Biochemist: The target is a Roadblock/LAMTOR2 domain-containing protein from an unclassified Symploca: MDLERIKETLQEFVDRKNGIQGFALVGKGGVLITKPPIGNWNQNTVGLIAGIMAQLTTHIGERLKWDSAQDIYVESKDGYIMRVACSSHMFLLVKASNMTNQGLLEVAIAPIVEEIQAEINARSSINKEARNNNGGNDSQQPQGRY

The starting design is an 85-residue minibinder: DSPAFKVLYKSEDKELEFAVFDDGTYYLKIRDPDGEREFAKFRVDPKTSSDELPKDLKAILKAALALLLKVAFNDDDDSVNVAAR

Computed backbone of the complex, before any changes:
Amino acid sequence: MDLERIKETLQEFVDRKNGIQGFALVGKGGVLITKPPIGNWNQNTVGLIAGIMAQLTTHIGERLKWDSAQDIYVESKDGYIMRVACSSHMFLLVKASNMTNQGLLEVAIAPIVEEIQAEINARSSINKEARNNNGGNDSQQPQGRY
Amino acid sequence: DSPAFKVLYKSEDKELEFAVFDDGTYYLKIRDPDGEREFAKFRVDPKTSSDELPKDLKAILKAALALLLKVAFNDDDDSVNVAAR
Repeated sequence: MDLERIKETLQEFVDRKNGIQGFALVGKGGVLITKPPIGNWNQNTVGLIAGIMAQLTTHIGERLKWDSAQDIYVESKDGYIMRVACSSHMFLLVKASNMTNQGLLEVAIAPIVEEIQAEINARSSINKEARNNNGGNDSQQPQGRY
Repeated sequence: DSPAFKVLYKSEDKELEFAVFDDGTYYLKIRDPDGEREFAKFRVDPKTSSDELPKDLKAILKAALALLLKVAFNDDDDSVNVAAR
């Protein structure tokens, strides 16, 4: 189960108590994928943040004529909120305390982002019933295993 | 004198950095190596021509980011005092 593996990985990172307080994986339009969100925030809060972030990235991209799949790092005296692109359609939201910093956060989440990207690239695994319906499941690839 | 909040928006080799201070002043820096972009002045004077392109971005960024931080770090609807920083 790709989504459950991702949730477990995200929970492990929150449990390390290195300043990361929460995660949420969101899809196109800010739709929450990880339900409930991981860590110290609730679904309503995550939904509002995802919506605001999506509109913010759209506006910036349209005004500046930039591509849409982008990263946003917000820093305040109360902590950090980040949106990191995992694909053109899927983004990781991160909430962190002010006990860390931007550089440490980027280093910490890189492995998580890579794992999520690998799960996305194994899209055939996510859609394995759609892929399997014709030839069975004997064509699994050694490199692209899910 | 430190900003109330700061955002870094990254797209490939392009960057936008926006910071808002408690007195409502801001700076907006844009780096776009592939396209020509004016580099916004540090702490735009309210009396300069900040009413053009930066004003649109400032209004959207300030409002959206203030609301985002309120939602994220004030679990209640009572973040108005916090958002005033």

What does the site look like?

Structural biologist: The complexes are models, and every binding outcome is a prediction drawn from them rather than a measurement. The binder's first strand pairs with the target's D71 to E75 strand. Its first helix lies across a largely hydrophobic surface that includes the target's I49, I52, M53, L56, I60 and I81. The target's R63 and W66 sit toward one end.

Biochemist: What happens with L65V?

Structural biologist: L65, in the binder's first helix, rests against the target's V74. The mutation is predicted to be beneficial and enters the parent sequence. Valine only grazes the target's L56 and V74, so added contact is no explanation, though a smaller side chain may let the helix settle more easily.

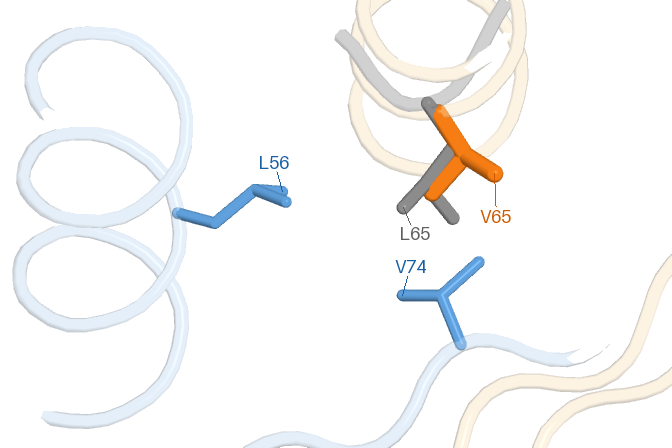
L65V near the target's L56 and V74, with the old side chain gray, the new one orange and target residues blue. Only one of the repeated predictions is pictured each time, with dashes for its possible hydrogen bonds; the discussion ignores those that don't recur across predictions.

Biochemist: And P3W/L8Y/L57E/L69T?

Structural biologist: On the target, P3 brushes K77, L8 pairs with and packs against Y73, L57 skims H59 and R63, and L69 covers V74 and S76. This step is predicted to be strongly deleterious. W3 reaches the target's E75 and S76, Y8 adds Q102 and E57 leans on R63, but T69 loses steady contact, and the binder's V7 leaves V74. Thinner hydrophobic packing may be responsible, though no single mutation can be blamed.

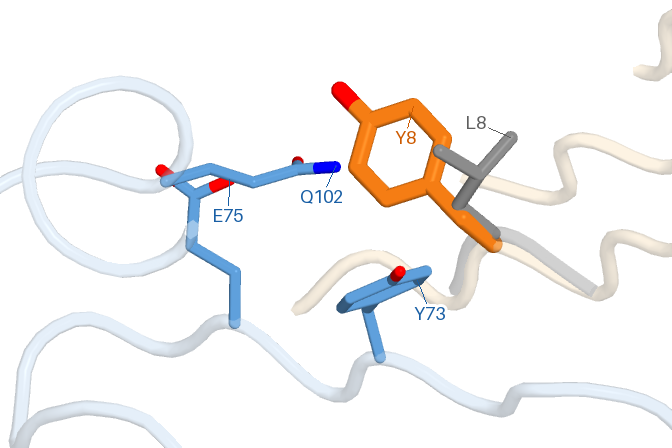
L8Y with the target's Y73, E75 and Q102.

Biochemist: What about E15N?

Structural biologist: E15, on the binder's second strand, hardly meets the target's W66. Asparagine is predicted to be strongly deleterious. The variant has no reliable modelled placement, so its contacts are uncertain and cannot tell us why.

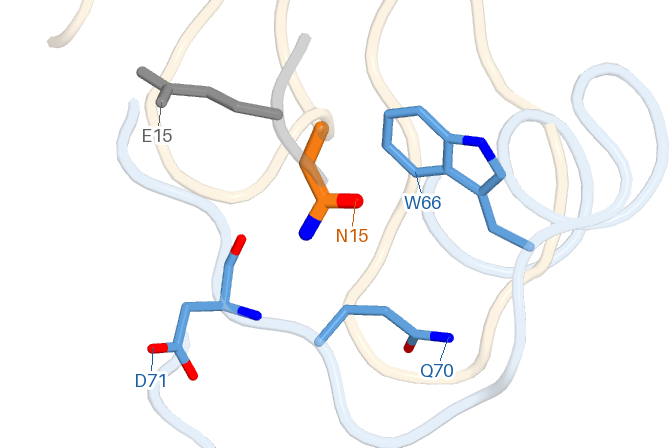
E15N, laid onto the earlier design's pose, with the target's W66, Q70 and D71.

Biochemist: How does P3L/R31E/L61N/L68F fare?

Structural biologist: P3 brushes the target's K77, and R31 has no stable partner. L61 contacts the target's I60, while L68 nestles among I49, I52, M53, V74 and I81. Together the mutations are predicted to be severely deleterious. L3 and E31 make only glancing contacts, N61 lets go of I60, and F68 loses I49 and I81. The binder's A72 also loses its backbone hydrogen bond to the target's K95. A polar residue and a rigid ring may both fit this greasy surface poorly, but their effects aren't separated.

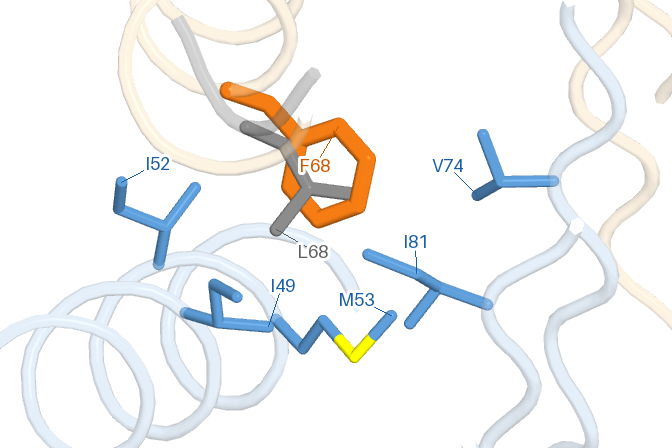
L68F with the target's I49, I52, M53, V74 and I81.

Biochemist: What does L57Y do?

Structural biologist: The helix residue L57 lightly touches the target's H59 and R63. Replacing it is predicted to be deleterious. Tyrosine packs against R63, and the binder's K10 gains a salt bridge to the target's E106, but the binder's I30 comes off W66. The ring may disturb neighbouring packing.

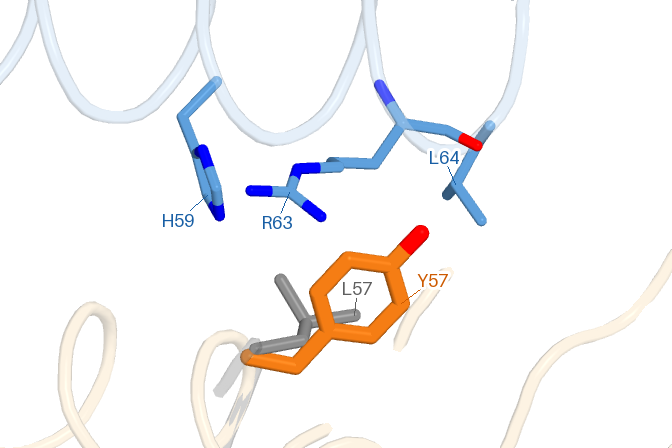
L57Y with the target's H59, R63 and L64.

Biochemist: And A84L?

Structural biologist: A84, in the binder's second helix, has no lasting contact with the target. Leucine is predicted to be beneficial, so the parent sequence takes it. L84 has no steady contact either, but the binder's D32 hydrogen-bonds to the target's W66 and L57 packs against R63. Any effect is presumably indirect.

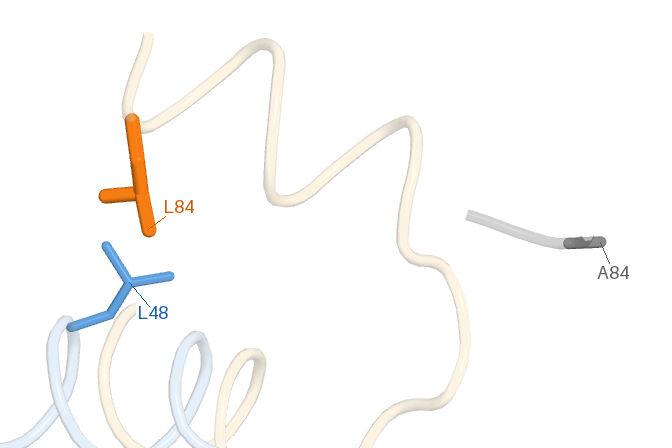
A84L near the target's L48, with the old binder laid onto the new pose.

Biochemist: What comes of K6T/Y9V/K58A/A64H?

Structural biologist: K6 pairs with the target's E75 through the backbone and also forms a salt bridge to it. Y9 hydrogen-bonds to the target's T57 backbone and contacts T57, I60, W66, A69 and I72. K58 has no regular partner, and A64 touches the target's L56.

The combination is predicted to be beneficial, and all four mutations are carried forward. T6 keeps only the backbone bond, V9 fits against the target's I60, Q70 and I72, and A58 stays clear. H64 spreads over the target's I52, Q55 and L56. Valine and threonine suit strands, and histidine covers more surface, but the credit belongs to the set.

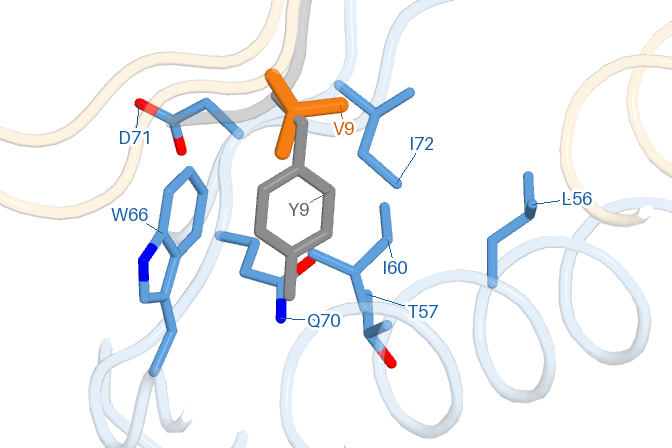
Y9V with the target's L56, T57, I60, W66, Q70, D71 and I72.

Biochemist: How about L69F?

Structural biologist: L69 lies on the target's V74 and S76. The swap is predicted to be deleterious. Phenylalanine adds E75, G79 and I81, but the binder's L68 loses I81 and its F73 loses Y80. The larger ring seems to crowd its neighbours.

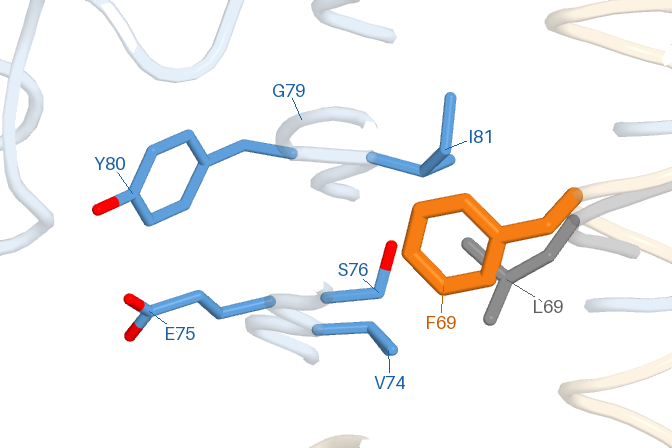
L69F with the target's V74, E75, S76, G79, Y80 and I81.

Biochemist: What about E12G?

Structural biologist: E12, in a binder loop, touches and hydrogen-bonds to the target's S68. Glycine is predicted to be neutral, and the parent sequence stands. The contact disappears, suggesting that this bond is worth little, perhaps because water can replace it.

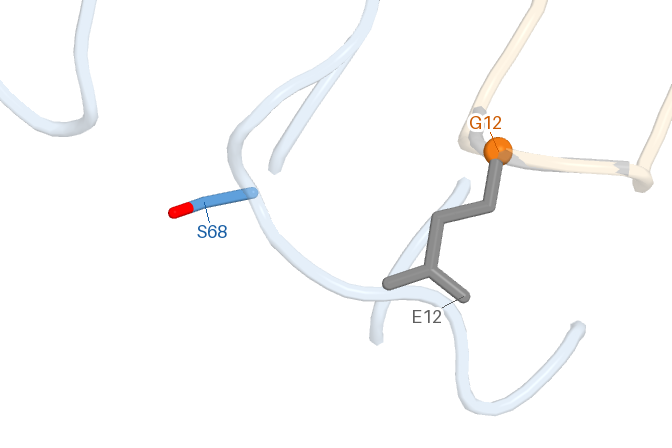
E12G with the target's S68.

Biochemist: And K10Q/V65Q/V71G/A72Y?

Structural biologist: K10 pairs with the target's D71, lies on Y73 and forms the E106 salt bridge. V65 contacts the target's V74, and V71 covers T45, L48 and I49. A72 sits against the target's I81, with its backbone bonded to K95.

This step is predicted to be highly deleterious. The binder shifts: Q10 loses the salt bridge, Q65 hydrogen-bonds to the target's H59, G71 loses contact and Y72 only skims L64. Stripping one helix side chain while enlarging its neighbour could unseat the helix, although neither is tested alone.

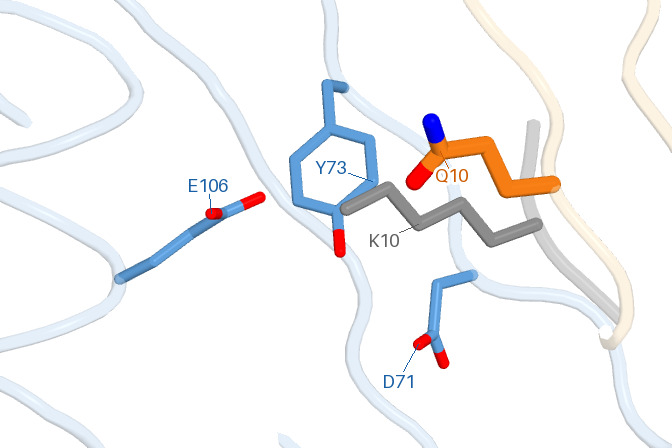
K10Q with the target's D71, Y73 and E106.

Biochemist: What does D56E do?

Structural biologist: D56, in the first helix, forms a salt bridge with the target's R63. Lengthening it is predicted to be neutral, so D56 stays. Glutamate keeps the bridge and adds some packing, so either acid appears to serve.

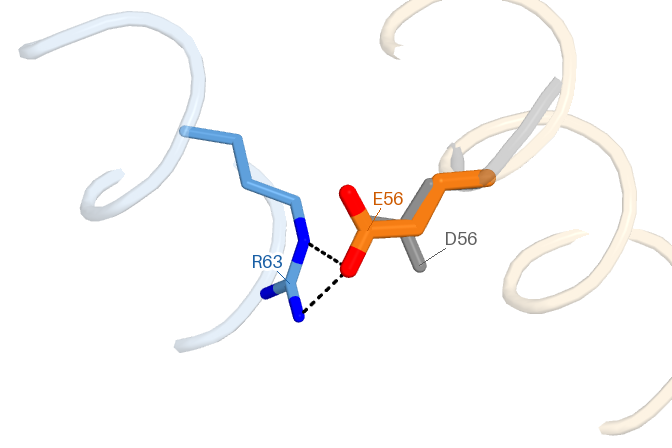
D56E with the target's R63.

Biochemist: How does A83V fare?

Structural biologist: A83, in the second helix, sits off the interface. The mutation is predicted to be neutral and isn't kept. Valine also stays clear of the target, which probably explains why, although the binder's L57 picks up the target's I60.

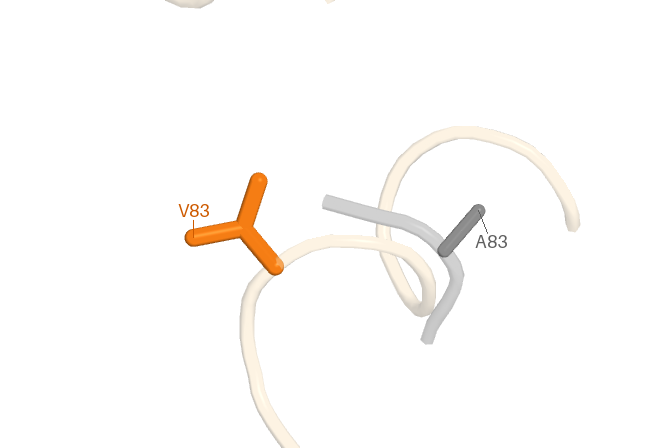
A83V, with the old binder laid onto the new pose and no target residue close enough to draw.

Biochemist: And R85I?

Structural biologist: R85 ends the binder chain and has no consistent target contact. This too is predicted to be neutral, leaving the parent sequence unchanged. Isoleucine likewise finds no partner, so the lost charge seems unimportant.

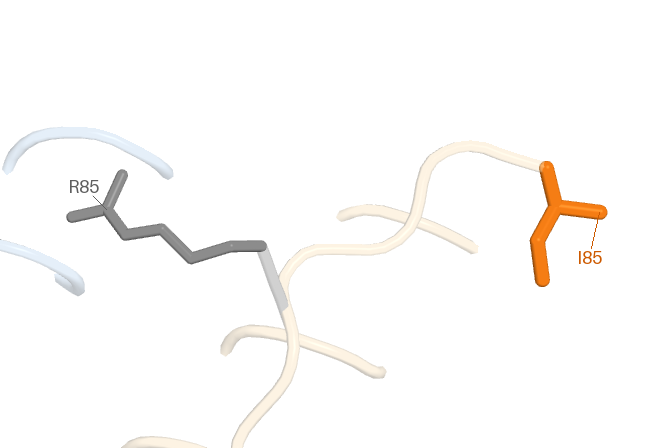
R85I, with the old binder laid onto the new pose and no target residue close enough to draw.

Biochemist: What happens with F73W?

Structural biologist: F73, in the first helix, contacts the target's D78, G79, Y80, I81 and K95. Tryptophan is predicted to be neutral and isn't adopted. It retains D78, G79 and K95 but gives up Y80 and I81, so the site apparently accepts a larger ring without rewarding it.

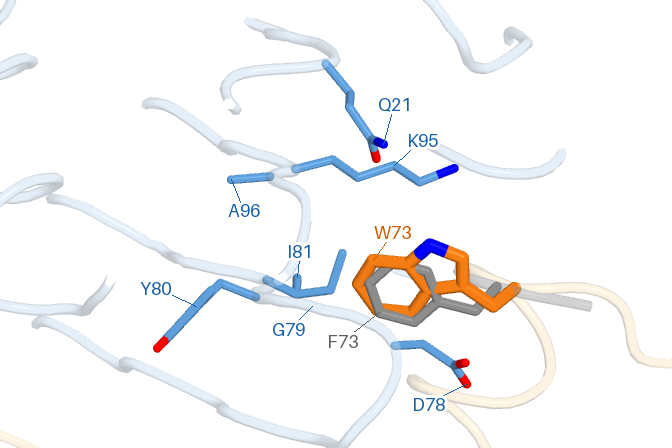
F73W with the target's Q21, D78, G79, Y80, I81, K95 and A96.

Biochemist: What about T6V?

Structural biologist: T6 makes a backbone hydrogen bond to the target's E75. The exchange is predicted to be neutral, and threonine remains. Valine preserves that bond, which needs no side-chain hydroxyl, while the binder's L84 gains contact with the target's L48.

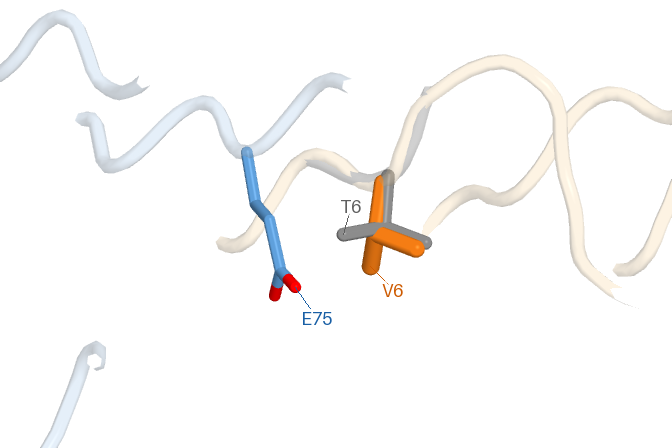
T6V with the target's E75.

Biochemist: And V7Y?

Structural biologist: V7, on the pairing strand, packs against the target's V74. Tyrosine is predicted to be deleterious. It also reaches the target's L56 and I72, but the binder's V65 loses V74 and its L68 loses I81. The ring may wedge the helix away.

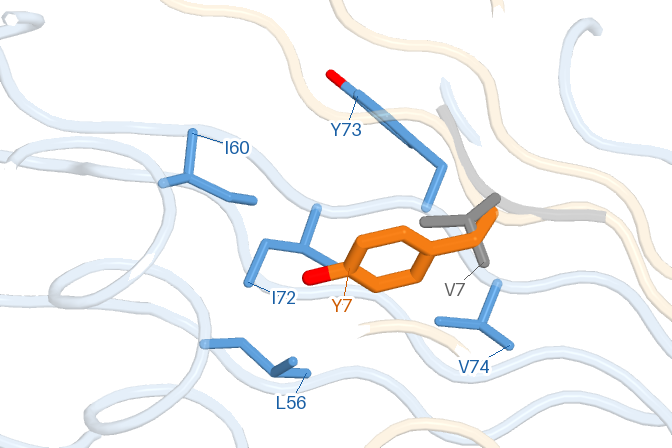
V7Y with the target's L56, I60, I72, Y73 and V74.

Biochemist: Which design comes out best overall?

Structural biologist: The one carrying K6T/Y9V/K58A/A64H/L65V/A84L. It is predicted to bind far better than the starting design, and its modelled interface is confident, though real binding remains unknown.

Its sequence is: DSPAFTVLVKSEDKELEFAVFDDGTYYLKIRDPDGEREFAKFRVDPKTSSDELPKDLAAILKAHVALLLKVAFNDDDDSVNVALR

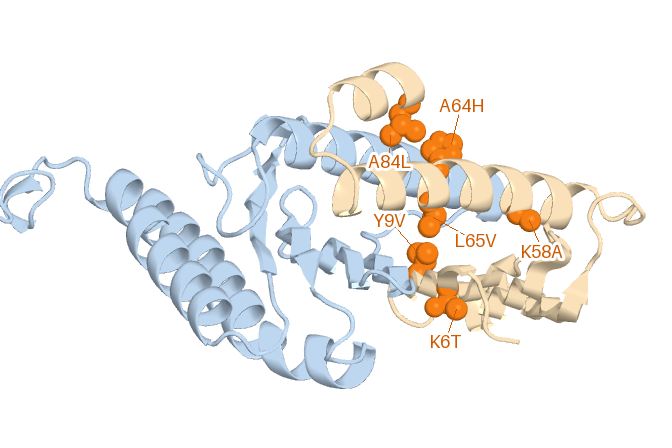
The whole final complex, with the target pale blue, the binder pale orange and side chains that differ from the start as orange spheres.

Biochemist: So what does this target want from a binder?

Structural biologist: The predictions favor a strand paired through the backbone at binder positions 6, 8 and 10 with the target's E75, Y73 and D71. They favor compact valines at 7 and 65 beside the target's V74. Valine at 9 and histidine at 64 also fit, though their support comes only from a combined step.

Along the helix, the favored design places L68, L69, V71 and a small A72 over the target's hydrophobic face. It has an aromatic at 73 near the target's G79 and K95, and an acid at 56 facing R63. Leucine is preferred at 84, for unclear reasons, while positions 12, 83 and 85 tolerate the changes tried.

The predictions argue against aromatic rings at 7, 57 and 69, where the new contacts come with losses elsewhere. They also disfavor asparagine at 15, though that model is uncertain, and combinations that put polar residues or glycine on the helix's hydrophobic face.